# Tuning a minibinder against a bacterial nucleotidyl transferase domain

How do you grip a surface that is both oily and acidic? This site, on a bacterial polymerase nucleotidyl transferase domain-containing protein, mixes aromatic and aliphatic side chains with aspartates and glutamates. A binder has to cover the greasy parts without stranding charges away from water.

Our binder is helical and 78 residues long. All structures and outcomes here are computed predictions, and no binding has been measured.

Target sequence: MNRNNFLTENEKMVVEKFTSRLKSVLGKDLILVKLIGSKARGDFGNESDIDILIIVKDYLSDKEKVIDILYAIDPYFEVMISPVIYSEFEYNKNKELESPFIIKADKDGINL

Starting binder: QDSKEILEALKEMIIIFKLNKDNPQPDPESQIIRIVFRIAKKKKSSPEKPEKAKKIMKEIVRGNFGKILELMKALLQE

This is the structural model for those sequences.
């Protein structure tokens, strides 16, 4: 029987801490953060990763900060957050090229 | 030996993801990051494993694929 469990309470807490820290540290450099993939669609198994699309300004340091923040929030990687990190340029380029991944993420993603 | 098999599977995954246009997947960097997380979680024999995994993920976002393979070999050691 399919269960319509997007995130457990523990997963929600960790995701909220992660997204809150992203917003605090990156400020205006954080362009977009969305829950995507099976946890956003509701077609997941118990072992599904938590895919989070993160779009940052075009500075390399912003991508590195995302990794630092994830480690600070979940240093033993107990929650399977799988960040998908694009710069604004990369995201816009993929969108212009009609990447199926970006199209699906834009359509099905849940703003965090 | 398992380490060699994992590294070869990682190389093949990178190639397959680049070639698989009909299956909407995130970019190869994100898929390699996921593999690193799963390896680091399974290899919790040392408190240093998460820190090593973090360093690998930073090299992934830098695009330093040559370094990634070397660092993955070190992560897979006990």
């Amino acid at each position: 029987m399919n269960r319509n469990n997007f995130l457990t309470e523990n997963e929600k807490m960790v995701v909220e801490k992660f997204t809150s820290r992203l917003k605090s540290v990156l400020g205006k450099d954080l362009i977009l953060v969305k829950l995507i993939g099976s946890k956003a669609r509701g077609d997941f198994g118990n072992e599904s990763d938590i895919d989070i699309l993160i779009i940052v300004k075009d500075y390399l340091s912003d991508k590195e900060k995302v990794i630092d923040i994830l480690y600070a929030i979940d240093p033993y990687f107990e929650v399977m957050i799988s960040p998908v990190i694009y710069s604004e340029f990369e995201y816009n380029k993929n969108k212009e090229l009609e990447s199926p991944f970006i199209i699906k993420a834009d359509k099905d993603g849940i703003n965090l | 030996q398992d380490s060699k098999e994992i590294l070869e599977a990682l190389k093949e995954m990178i190639i397959i993801f680049k070639l698989n246009k009909d299956n909407p997947q995130p970019d190869p960097e994100s898929q390699i990051i996921r593999i690193v997380f799963r390896i680091a979680k399974k290899k919790k024999s040392s408190p240093e494993k998460p820190e090593k995994a973090k360093k690998i993920m930073k090299e992934i976002v830098r695009g330093n694929f040559g370094k990634i393979l070397e660092l993955m070999k070190a992560l897979l050691q006990e």

Mutations are always in the binder. Each variant is built on and compared with the reference, the best design so far.

1. Binder Arg34 forms salt bridges with target Asp49 and Asp51, Glu51 hydrogen-bonds to target Tyr71, and Lys54 meets target Asp68 and Tyr71. Do R34E, E51Y and K54R together favour or disfavour the complex? They are predicted to disfavour it heavily, and no reliable binding arrangement emerges. Placing a glutamate beside aspartates probably causes repulsion, though any of the mutations could contribute.

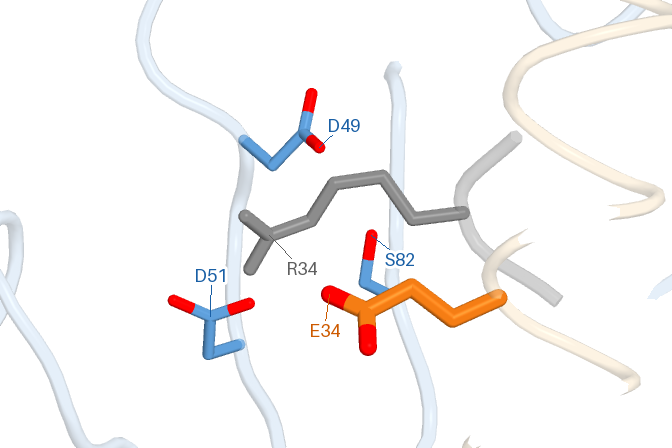
R34E near target Asp49, Asp51 and Ser82, with the old side chain gray, the new one orange and target residues blue. Each close-up shows one of several predicted models, with close polar atoms joined by dashes; the discussion ignores those that don't recur across predictions.

2. Binder Glu29 only grazes target Lys63. Gain, loss or no change from E29Q? A predicted gain, and this becomes the reference. Glutamine grazes the same lysine, so contacts don't explain it, but shedding a negative charge may suit an acidic site.

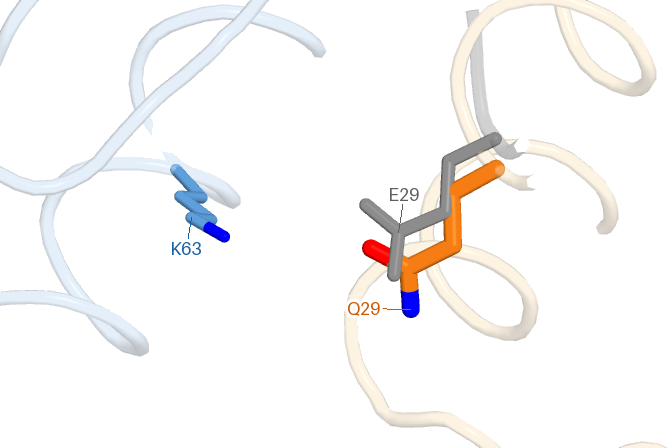
E29Q beside target Lys63.

3. Binder Phe37 rests against target Phe77 and Ile81, and Lys41 against target Met80. With F37W and K41F, does the variant retain, exceed or fall short of the reference's binding? It is predicted to fall short. The tryptophan touches target Asp49, Phe77 and Met80, and the new phenylalanine also meets Phe77. The larger rings may crowd this patch.

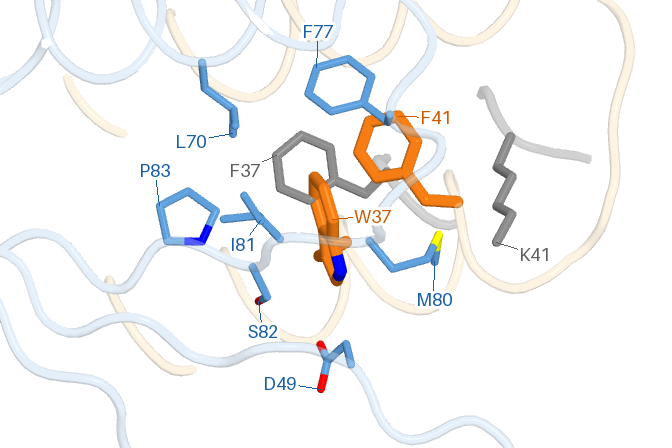
F37W and K41F with target residues including Asp49, Phe77 and Met80.

4. Binder Gln25 brushes target Phe101, Arg34 bonds with target Asp51 and Ser82, and Lys58 pairs with target Asp68. Would you expect Q25M, R34L and K58Y to loosen the hold? Yes, the modelled hold loosens. The methionine's backbone hydrogen-bonds to target Asn94, the leucine touches Asp49 and Ser82, and the tyrosine hydrogen-bonds to Asp68. These may be poor compensation for the lost salt bridges.

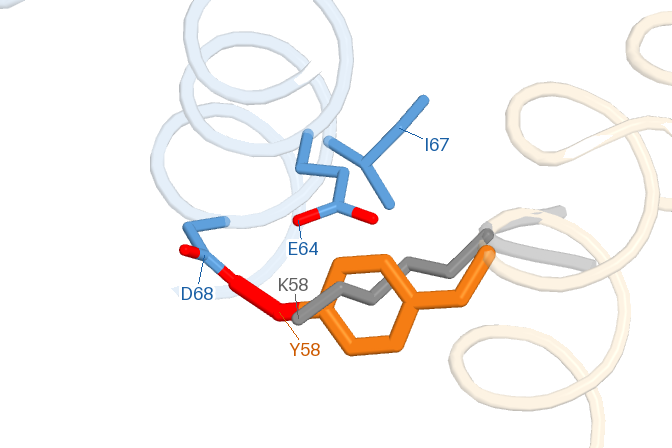
K58Y beside target Glu64, Ile67 and Asp68.

5. Binder Gly66, in the fourth helix, has no lasting contact with the target. True or false: the G66E variant binds less tightly than the reference? False; predicted binding is roughly equal, so the reference stands. The glutamate also stays clear of the target.

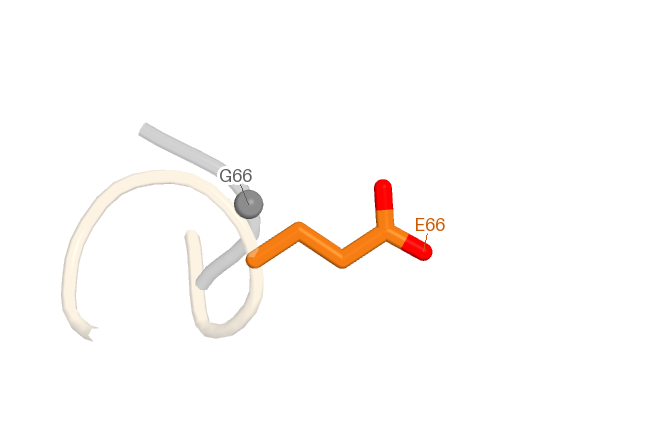
G66E, with no target residue close enough to draw.

6. Binder Arg62, in the third helix, forms a salt bridge with target Glu64. Is complex formation favoured or disfavoured by R62N? Disfavoured, according to the prediction. Asparagine still hydrogen-bonds to Glu64, but a short, neutral amide is probably a weaker partner for a carboxylate.

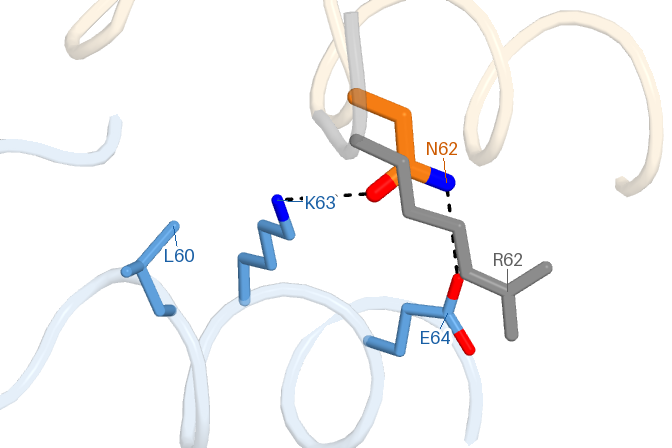
R62N near target Leu60, Lys63 and Glu64.

7. Binder Lys44 sits in a loop with no consistent target partner. Does K44R bring a gain, a loss or no change? A computed loss. Arginine keeps the charge and just skims target Tyr76, Phe77 and Glu78, which offers no clear explanation.

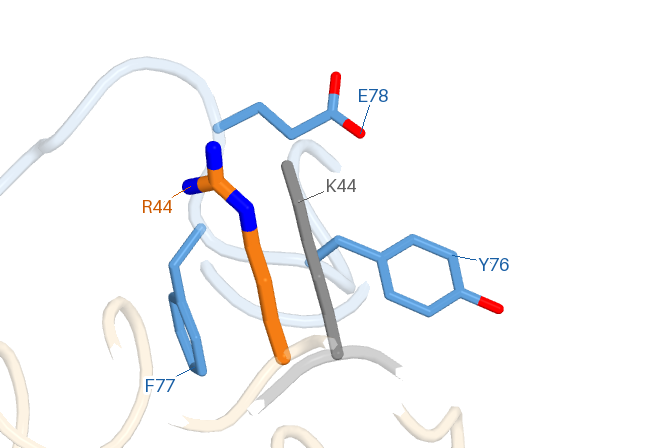
K44R near target Tyr76, Phe77 and Glu78.

8. Binder Lys54 makes a salt bridge with target Asp68 and leans on target Tyr71. Does K54H retain, exceed or fall short of the reference's binding? It is predicted to retain it, and the lysine stays. Histidine hydrogen-bonds to Asp68 and touches target Ile67 and Tyr71, apparently an even trade.

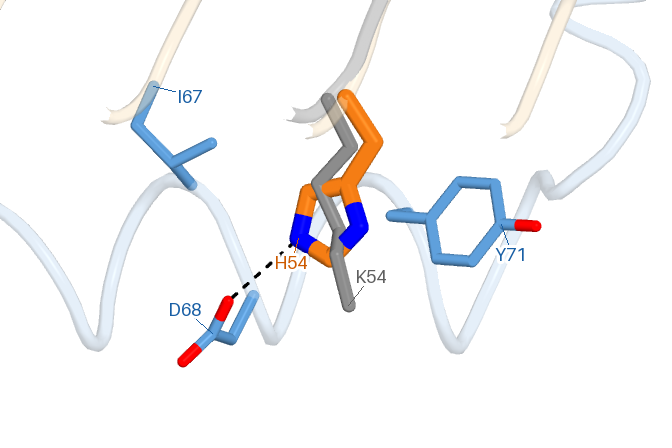
K54H with target Ile67, Asp68 and Tyr71.

9. Binder Pro26 nestles against target Val84 and Phe101, and Pro50 against target Tyr76 and Phe77. Would P26V with P50I loosen the hold? Yes, in the prediction. The valine loses steady contact, while the isoleucine meets target Tyr71, Pro75 and Tyr76. Losing proline's rigidity at the start of the second helix may matter, but neither mutation is isolated.

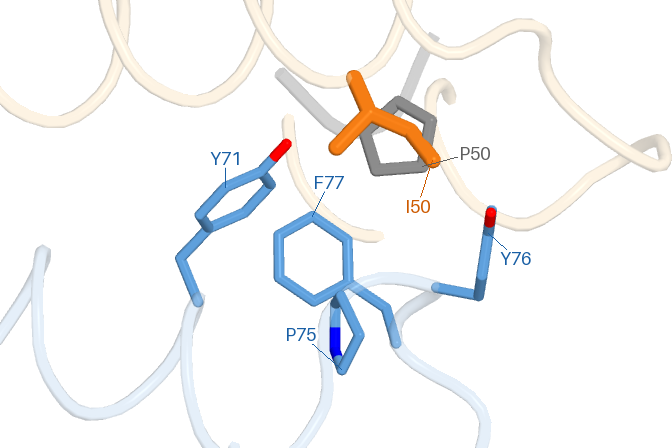
P50I among target Tyr71, Pro75, Tyr76 and Phe77.

10. Binder Ala53 only just reaches target Phe77. True or false: A53V weakens binding? False; modelled binding is about the same, and the mutation is not kept. Valine makes fuller contact with the ring, evidently to little effect.

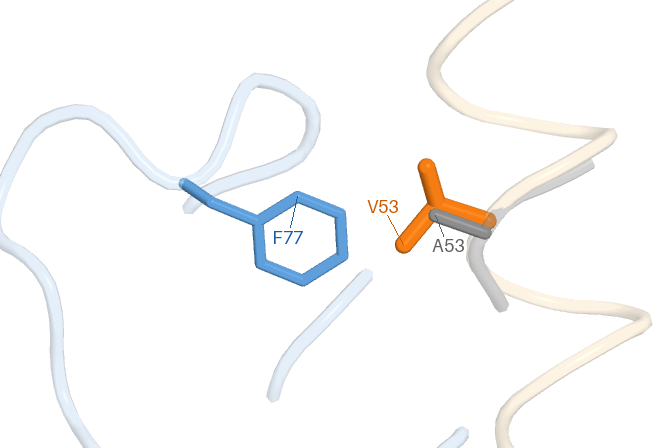
A53V beside target Phe77.

11. Binder Phe37 contacts target Phe77 and Ile81, while Pro50 contacts target Tyr76 and Phe77. Do F37V and P50S favour or disfavour the complex? They are predicted to favour it, and both join the reference. Valine fits against target Phe77 and Met80, and serine hydrogen-bonds to the backbone of target Pro75 while touching Tyr76. Binder Arg34 and Arg38 also settle against target Asp49. Less bulk may allow closer seating, though the credit belongs to the pair.

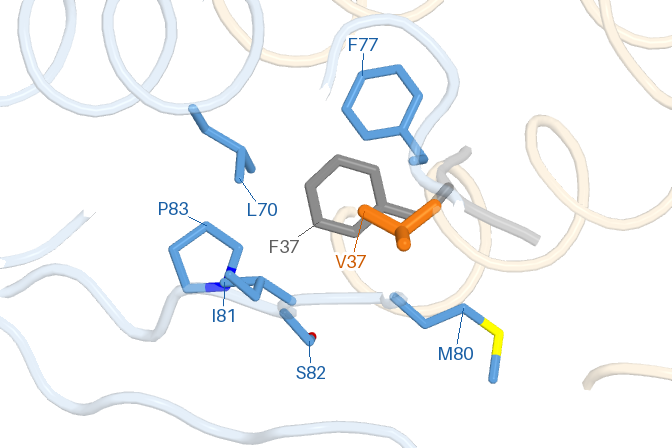
F37V with target residues including Phe77, Met80 and Ile81.

12. In this reference, binder Lys54 lies against target Tyr71. Gain, loss or no change from K54L? No change is predicted, so the reference stays. Leucine touches target Ile67 and Tyr71, suggesting that this position can do without a charge.

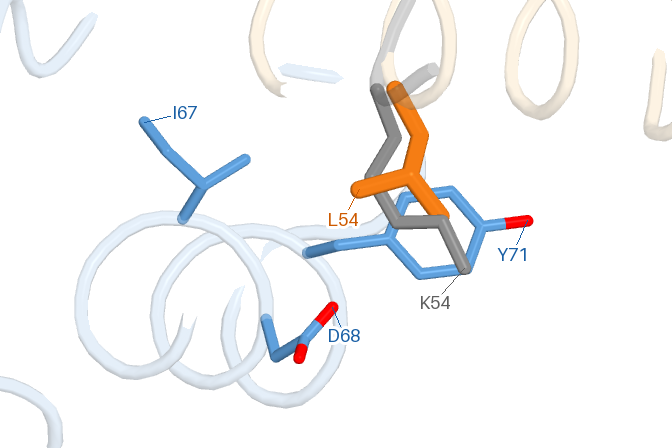
K54L with target Ile67, Asp68 and Tyr71.

13. Binder Ala9 is away from the interface, Asp27 brushes target Val84 and Tyr86, and Ser45 brushes target Tyr76. Does a variant with A9L, D27E and S45M retain, exceed or fall short of the reference's binding? It exceeds it in the prediction, and all three carry forward. The leucine makes no steady target contact, but the glutamate reaches target Phe101 and the methionine lies across Tyr76 and Phe77. Longer side chains plausibly cover these rings better.

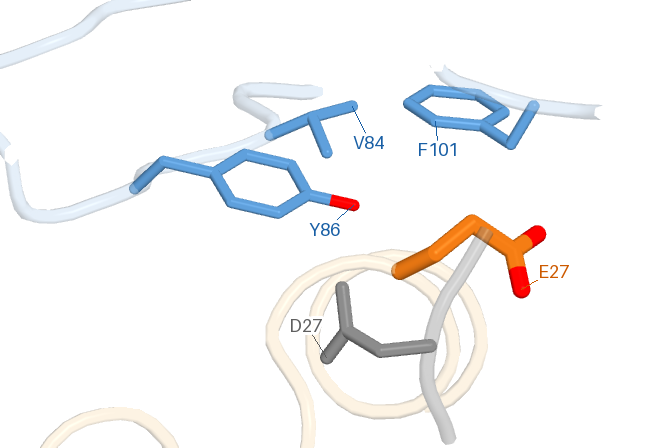
D27E near target Val84, Tyr86 and Phe101.

14. Binder Gln25 now hydrogen-bonds to target Asn94, Pro26 meets target Tyr86 and Glu90, and Val61 meets target Lys63 and Ile67. Would you expect Q25A, P26E and V61K to loosen the hold? Yes, the predicted hold loosens drastically, leaving no dependable placement. Alanine cannot make the side-chain hydrogen bond, and each new charge would face a like charge, Glu90 or Lys63. Any of these could be responsible.

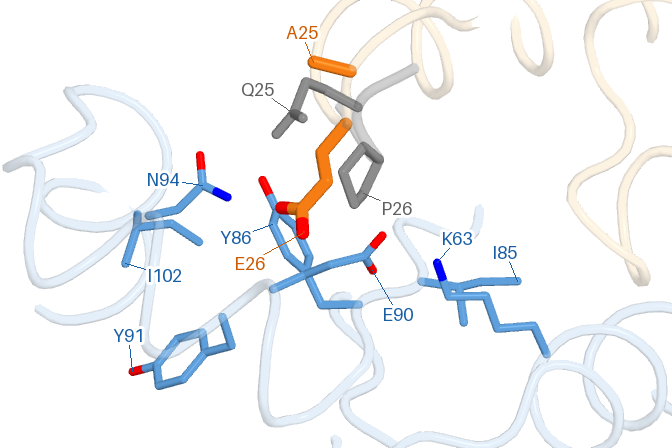
P26E and Q25A, laid onto the earlier design's pose, with target residues including Tyr86, Glu90 and Asn94.

15. Binder Pro26 sits against target Tyr86 and Glu90. True or false: P26L alone makes binding less tight? True, as modelled. Leucine finds no steady partner, and binder Gln25 loses its hydrogen bond to target Asn94. Proline's ring probably sets the local backbone shape in a way leucine cannot.

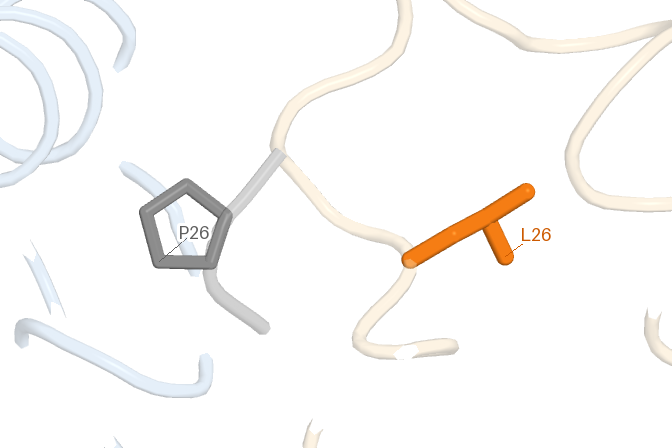
P26L, with the old binder laid onto the new pose and no target residue close enough to draw.

16. Binder Glu27 rests against target Phe101. Is complex formation favoured or disfavoured by E27A? Disfavoured, by computation. Alanine makes no lasting contact, and binder Met45 also slips off target Tyr76 and Phe77. The longer side chain may help seat the whole binder.

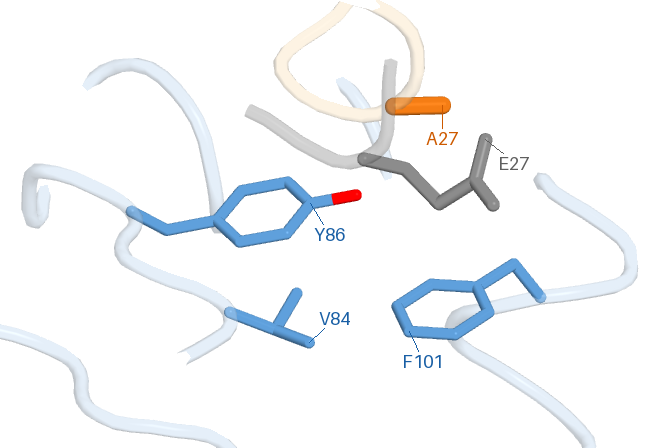
E27A near target Val84, Tyr86 and Phe101.

17. Binder Lys54 again pairs with target Asp68 and touches target Tyr71. Gain, loss or no change from K54H on this reference? A predicted gain, and histidine is adopted. It hydrogen-bonds to Asp68 and keeps the Tyr71 contact, while binder Lys58 now lies against Asp68 too. The same mutation was neutral in variant 8, so its value seems to depend on the surrounding design.

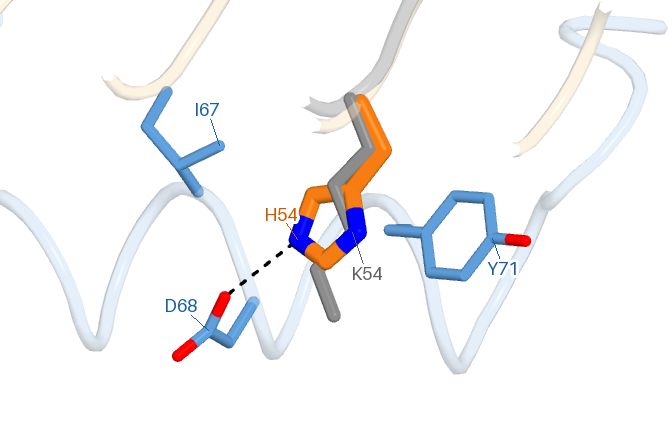
K54H beside target Ile67, Asp68 and Tyr71.

18. Neither binder Lys52 nor Gly66 keeps in touch with the target. With K52L and G66E, does the variant retain, exceed or fall short of the reference's binding? It is predicted to fall short. Neither replacement engages the target, though binder Arg62 loses contact with target Leu60. Both mutations make the binder more negative, which might hurt, although G66E alone was neutral earlier.

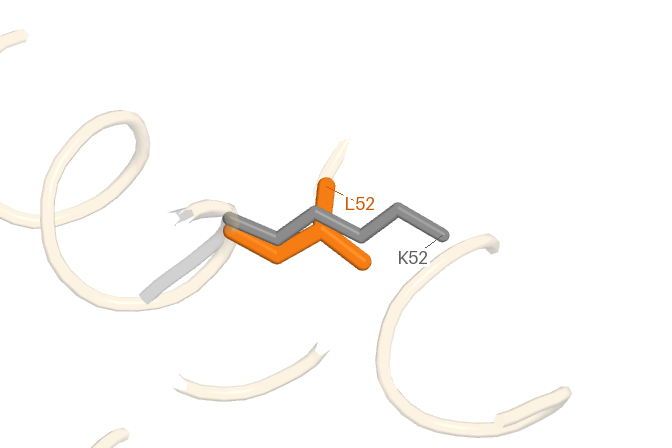
K52L, with no target residue close enough to draw.

19. Binder Pro47 lightly touches target Tyr76. Would P47E loosen the hold? No, the predicted hold is essentially unchanged, and proline stays. Glutamate makes the same glancing contact, suggesting a tolerant spot at the rim.

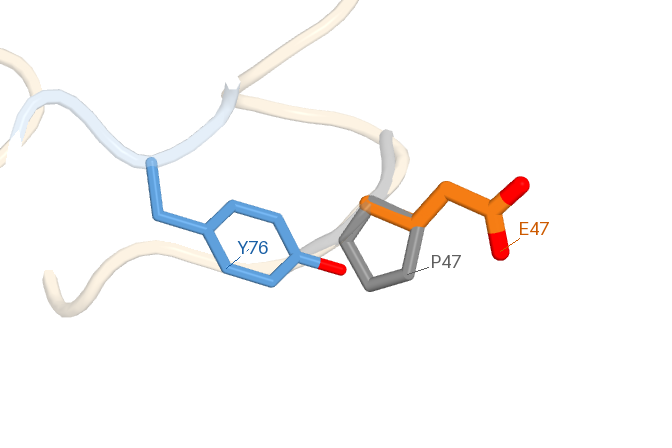
P47E beside target Tyr76.

The best design is variant 17, carrying A9L, D27E, E29Q, F37V, S45M, P50S and K54H. It is predicted to bind far better than the starting binder, with a confidently modelled interface.

Final binder: QDSKEILELLKEMIIIFKLNKDNPQPEPQSQIIRIVVRIAKKKKMSPEKSEKAHKIMKEIVRGNFGKILELMKALLQE

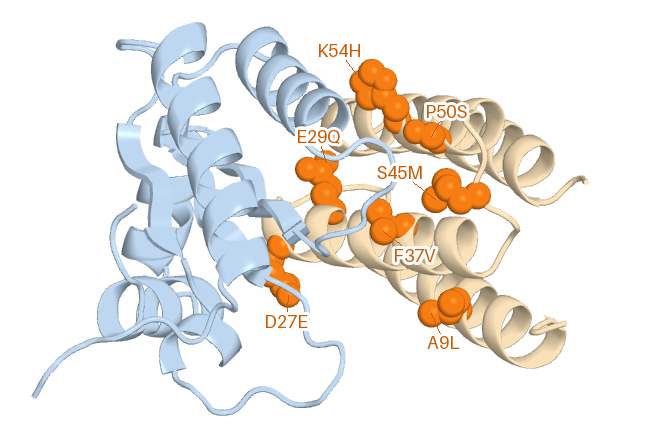
The final complex, with the target pale blue, the binder pale orange and side chains that differ from the start as orange spheres.

So what does this target want? The predictions favour positive side chains opposite its acids: binder Arg34 and Arg38 at target Asp49, Lys58 at Asp68, and Arg62 at Glu64. Binder position 54 tolerates several side chains against target Tyr71, with histidine preferred in the final setting.

Around target Tyr76, Phe77 and Met80, the predictions favour modest or flexible hydrophobic groups, such as binder Val37, Met45 and Met57, with Lys41 and Ser50 hydrogen-bonding to the target's backbone. Val37, Met45 and Ser50 all arrived in combinations, so their individual worth is uncertain. At the start of the binder's second helix, the preference is for rigid Pro26 and a side chain at 27 long enough to reach target Phe101.

The same predictions argue against replacing that proline or trading away the Arg62 salt bridge. More tentatively, they warn against adding aromatic bulk at binder positions 37 and 41, and against placing like charges face to face.